Our target is a HIRAN domain protein from unclassified Bacteroidales, and its sequence, possibly just one domain, is: MEIRRHFATFYVAGFTYYEGMDCFSELQIGTSLSFQPEQDNPYDPCAVAIYYKERKIGFVPKDYNSFISQLLLLGYSQLFEVKVNQIDGTEHPEQQVRVSVKLRTIEEFLLTQSIEKNNLKEMALNPTSNCK

We start from a 65-residue minibinder: MLSLRERMEILGRMLREMIADFEAENAGLDDDDLSPAAKHEKRMLQPMRYIYRMNKEAVKIVEAQ

Folding the sequences together gives this model.
């Protein structure tokens, strides 16, 4: 059995400044999140936003964002598996949500590339399919 | 848009250069002599080498098709 590679663990930066509090009750340990590069960010062109579904909940800390940003821009977002591993609304605003980021294996990554292509074709043939 | 194969070639070159640059800039330094940025990069070397090796295997898989 292959063990997924650990990449990083960090708190979501700026969690309370975006839509995180609006979706806080939906977040739980194991919730999947996604990265989105923000190249037009006036403060940091390497900024990487963190999303829960379509809601921005904060940023990757600056210590990690340059490397992650470069991979995202090459289309490697699916290499990163991002999951919530700690939630505590009673903590300091910058420590309420922590994520674990793991690297998928090469087989898992290639499968995500095949599934993404097939899902787009299936949506065109069956528009009622859930794509959220 | 770049194909998956083209993106894998860019990634491989990028990672090899990042690892080599770190090793060249910090050759002969003890961990205590590393700057805070270099210490962070050193912690990132293991994931970078992992991705580099994965990427080489992916190229072989794609080219075998």
């Amino acid at each position: 059995m292959e063990i997924r590679r650990h990449f990083a663990t960090f708190y979501v930066a700026g969690f309370t400044y975006y839509e995180g509090m609006d979706c806080f009750s939906e977040l739980q340990i194991g919730t999947s999140l996604s990265f989105q590069p923000e190249q037009d960010n006036p403060y940091d062109p390497c900024a990487v936003a963190i999303y829960y579904k379509e809601r921005k909940i904060g940023f990757v800390p600056k210590d990690y964002n340059s490397f992650i940003s470069q991979l995202l821009l090459l289309g490697y977002s699916q290499l990163f598996e991002v999951k919530v591993n700690q939630i505590d609304g009673t903590e300091h605003p910058e420590q309420q949500v922590r994520v674990s980021v793991k690297l998928r294996t090469i087989e898992e990554f290639l499968l995500t590339q095949s599934i993404e292509k097939n899902n787009l074709k299936e949506m065109a043939l069956n528009p009622t399919s859930n794509c959220k | 848009m770049l194909s998956l194969r083209e993106r894998m070639e860019i990634l491989g070159r990028m990672l090899r250069e990042m690892i080599a640059d770190f090793e060249a800039e910090n050759a002969g330094l003890d961990d205590d002599d590393l700057s805070p940025a270099a210490k962070h990069e050193k912690r990132m070397l293991q994931p970078m080498r992992y991705i580099y090796r994965m990427n080489k295997e992916a190229v072989k898989i794609v080219e075998a098709q």

The site is largely hydrophobic. Target helices supply F67, L71, L74, Y76, L79, I106 and F109, strands add F7 and L103, and loops bring in R5, H6, D63 and Y64. The binder lays its first helix along the target's F67 to Y76 stretch, while its second runs from target D63 across to L110. Keep in mind that every structure and binding effect here, however believable, is computed rather than measured.

We begin with M to L at position 44 and Q to P at position 46. In terms of predicted binding, the pair leaves the binder about on par with the running best, our starting design. Leucine keeps methionine's contacts with target F7 and Y64 but loses F67, and position 46 has no lasting contact either way. Neither edit is kept.

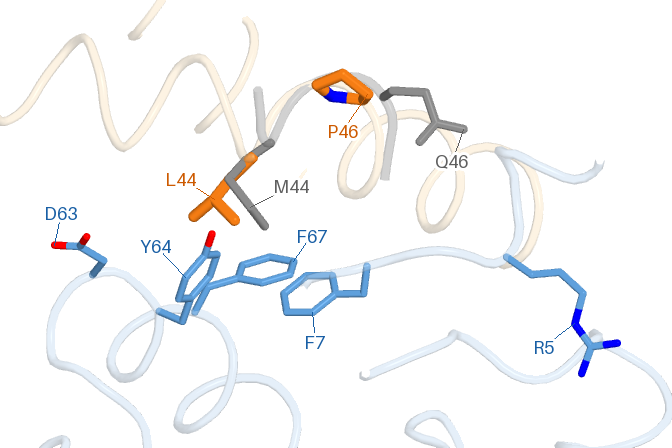
M to L at position 44 and Q to P at position 46 near target F7, Y64 and F67, with old side chains gray, new ones orange and target residues blue. The close-ups each come from a single predicted structure, whose polar contacts are dashed; the discussion ignores those that don't recur across predictions.

M to E at position 54 is likely a setback. Both side chains lie against target I106, so the contact survives, but a charged carboxylate is presumably a poorer neighbor for that hydrophobic residue. We stay with methionine.

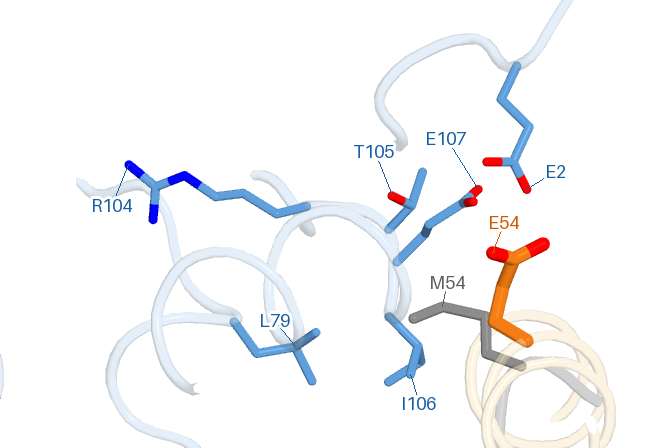
M to E at position 54, with target L79, T105 and I106.

The variant with I to R at position 51 and M to V at position 54 is predicted to bind far less tightly than the running best. Binder I51 rests on target F67, L79 and L103, and binder M54 on target I106, but the variant cannot be placed reliably. Burying arginine's charge is a plausible cause, though we cannot separate the edits. Both are dropped.

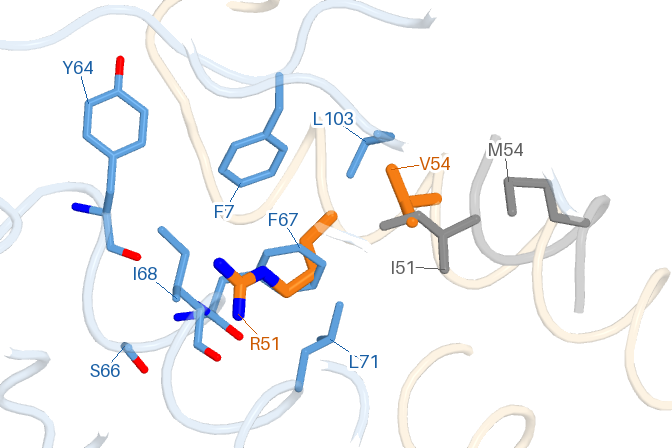
I to R at position 51 and M to V at position 54, overlaid on the earlier pose with target F7, F67, L71 and L103.

If the binder is given R to Q at position 7 and D to E at position 33, it is expected to bind far worse. Binder R7, in the first helix, hydrogen bonds to the backbone of target L74 and G75, while the binder's loop residue D33 makes no regular contact. No convincing complex emerges for the variant. That casts suspicion on position 7 without proving it, and we keep neither edit.

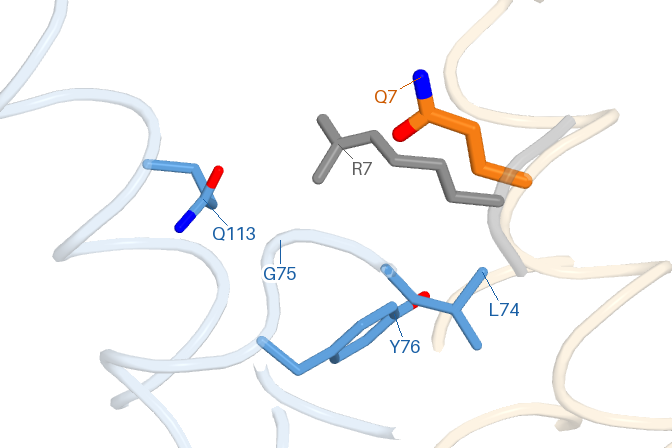
R to Q at position 7, overlaid on the earlier pose with target L74, G75 and Y76.

With Y to M at position 50 and M to F at position 54, the modelled complex seems more tightly bound. Position 50 keeps target L103 and trades R5 for H6 and F7. At position 54, where methionine meets only target I106, the ring also reaches L79, T105 and F109. Nearby, binder I51 gains target F7 and L71. Either edit could be responsible, and both go into the new running best.

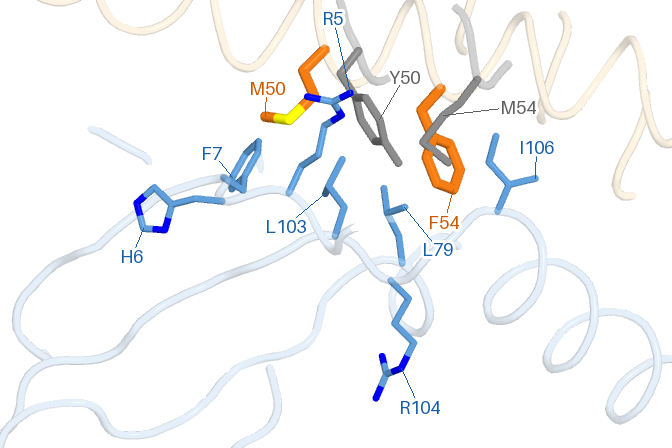
Y to M at position 50 and M to F at position 54, with target F7, L79, L103 and I106.

For the variant with F back to M at position 54, the predicted affinity declines. Methionine holds target T105 and I106 but lets go of L79 and F109, and binder I51 loses target L71. Because position 50 is unchanged, this isolates a contribution from the phenylalanine, which stays.

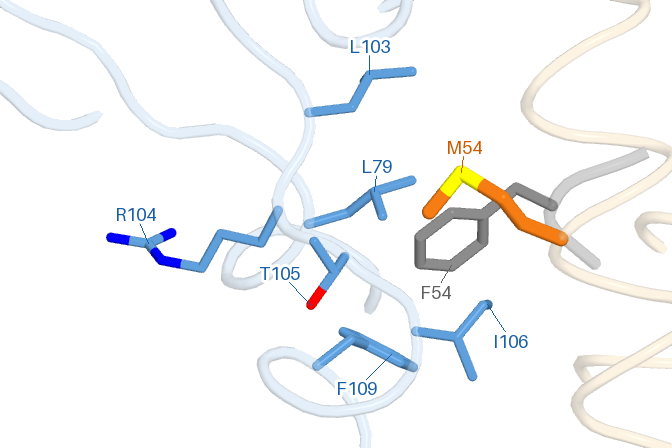
F to M at position 54, with target L79, T105, I106 and F109.

In terms of predicted binding, F to L at position 54 makes the binder far inferior to the running best. Of the ring's target partners, leucine retains only I106. Being hydrophobic is apparently not enough here, and a short, branched side chain seems unable to span the patch that a flat ring covers. F54 remains.

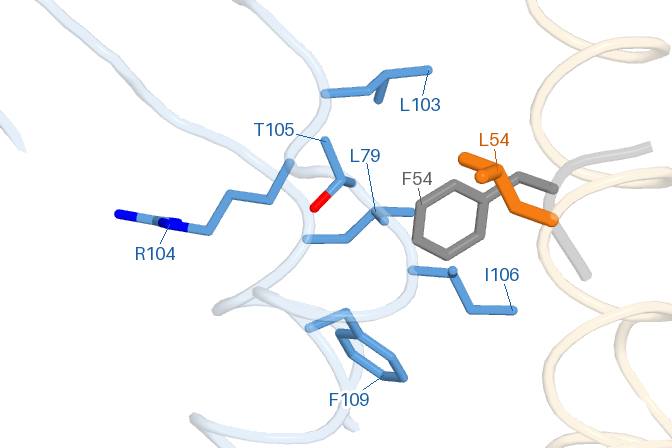
F to L at position 54, with target L79, I106 and F109.

L to Y at position 4 is likely a large setback. Near the binder's N terminus, leucine sits against target F109 and Q113. Tyrosine keeps both and adds L110, so the contacts do not explain the result. Touching more of the target is no guarantee of a gain, and we keep leucine.

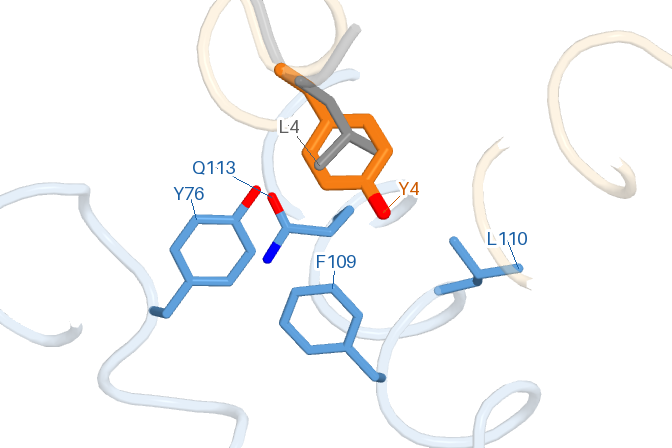
L to Y at position 4, with target F109, L110 and Q113.

Taken alone, P to K at position 47 is predicted to give tighter binding than the running best. Proline, within the binder's second helix, simply leans on target F7. Lysine keeps that contact, adds target Y64 and hydrogen bonds to the F7 backbone. Its long stem and terminal amine seem to suit this spot, and removing proline may also steady the helix. This becomes the running best.

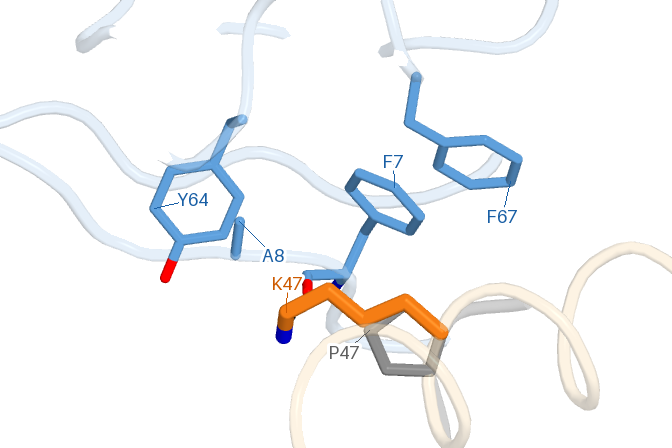
P to K at position 47, with target F7, A8 and Y64.

If the binder is given K to L at position 47, it is expected to bind worse. Leucine still touches target F7, but the hydrogen bond and the Y64 contact disappear, and binder L15 and I51 lose target F67. Leucine forms helices well, so lysine probably offers more than relief from proline. K47 is retained.

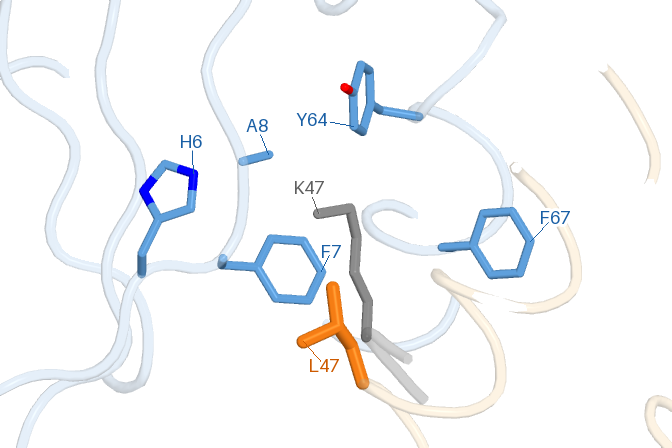
K to L at position 47, with target H6, F7, Y64 and F67.

With M back to Y at position 50, the modelled complex seems about as tightly bound. Both residues contact target R5 and L103, and tyrosine gives up F7 while gaining a hydrogen bond to R5. This even trade suggests that F54 supplies most of the earlier paired gain. The running best keeps M50.

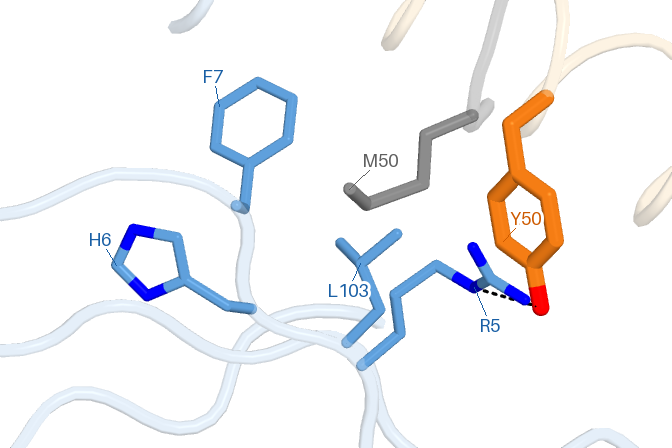
M to Y at position 50, with target R5, F7 and L103.

For the variant with R to M at position 7, the predicted affinity improves. Arginine's hydrogen bonds to target Q113 and the L74 and G75 backbone vanish, and methionine settles against G75 and Y76. Elsewhere, binder M1, H40 and M44 gain target E116, Y64 and F7 respectively, while binder L11 and L15 shed contacts and K47 loses its bond to target F7. Perhaps a long nonpolar chain fits beside the tyrosine ring without the cost of stripping water from a charge. We carry M7 forward.

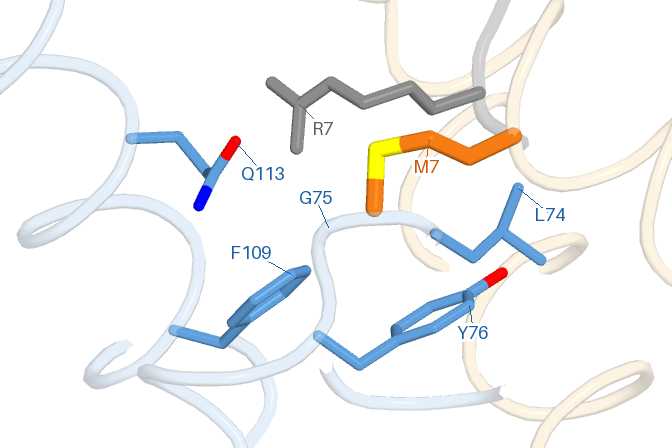
R to M at position 7, with target L74, G75, Y76 and Q113.

As for N to D at position 55, it makes the binder far inferior to the running best in predicted binding. Asparagine, on the second helix, lies against target Y76 and hydrogen bonds to it, whereas the variant has no trustworthy placement. Aspartate is nearly the same shape, so its charge or its missing hydrogen bond donor is the likely problem. N55 stays.

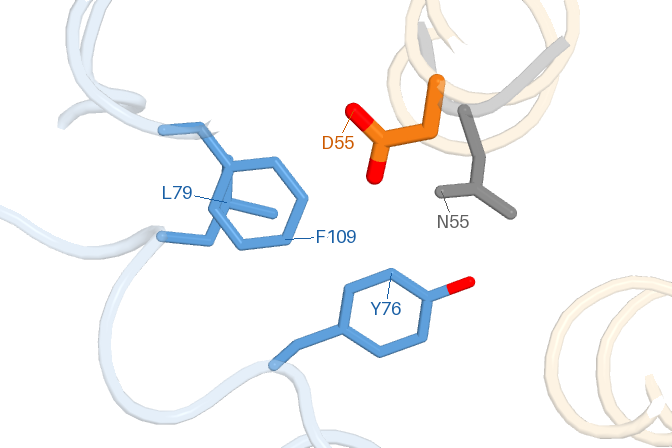
N to D at position 55, overlaid on the earlier pose with target Y76, L79 and F109.

L to A at position 45 is likely a major setback. Leucine only grazes target F67, yet with alanine the binding arrangement becomes uncertain. So faint a contact hardly explains that, and leucine may instead support the binder's own fold. We leave it in place.

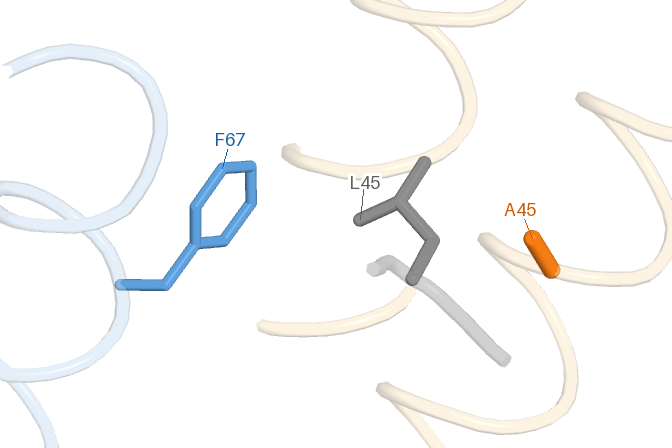
L to A at position 45, overlaid on the earlier pose with target F67.

Taken alone, the variant with K to R at position 47 is expected to bind about as tightly as the running best. Lysine now hydrogen bonds to the backbone of target H6 while resting on F7, and arginine does the same. Either long, positive donor seems to serve, and we continue with lysine.

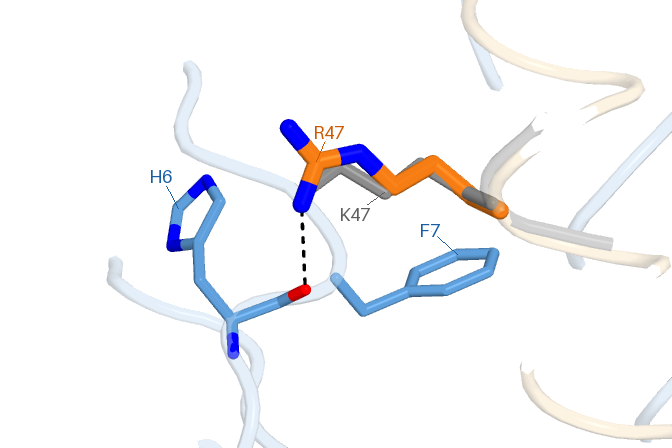
K to R at position 47, with target H6 and F7.

If the binder is given I to G at position 51, it is predicted to bind far worse. Isoleucine nestles among target F7, L71, Y76, L79, F80 and L103, and with glycine no dependable complex appears. Removing the side chain presumably leaves this hydrophobic pocket empty and may loosen the helix too. The edit is discarded.

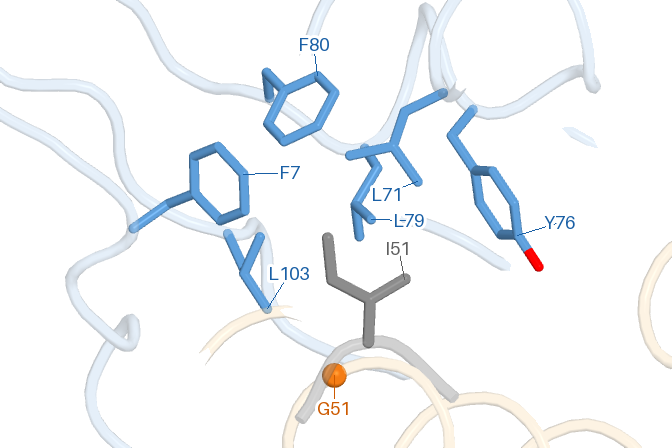
I to G at position 51, overlaid on the earlier pose with target F7, L71, Y76, L79, F80 and L103.

The overall best therefore carries R to M at position 7, P to K at position 47, Y to M at position 50 and M to F at position 54. It has a confidently modelled interface and is predicted to bind far better than the start.

Its sequence is: MLSLREMMEILGRMLREMIADFEAENAGLDDDDLSPAAKHEKRMLQKMRMIYRFNKEAVKIVEAQ

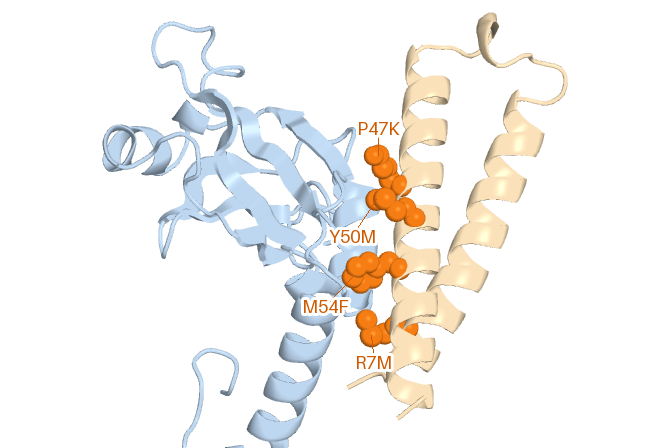
The whole final complex, with the target pale blue, the binder pale orange and side chains that differ from the start as orange spheres.

So what does this target want? The predictions favor a hydrophobic center on the binder's second helix, with isoleucine at position 51 filling the pocket and phenylalanine at position 54 spanning target L79, I106 and F109. Around it, they favor a neutral amide at position 55 for target Y76, and lysine or arginine at position 47 to reach the target backbone at H6 or F7. Position 50 accepts methionine or tyrosine. On the first helix, they prefer methionine at position 7 and leucine over tyrosine at position 4.

They argue against glycine, and probably a charge, at position 51, against glutamate, leucine or methionine at position 54, and against aspartate at position 55. They also favor keeping the binder's L45, however little of the target it touches.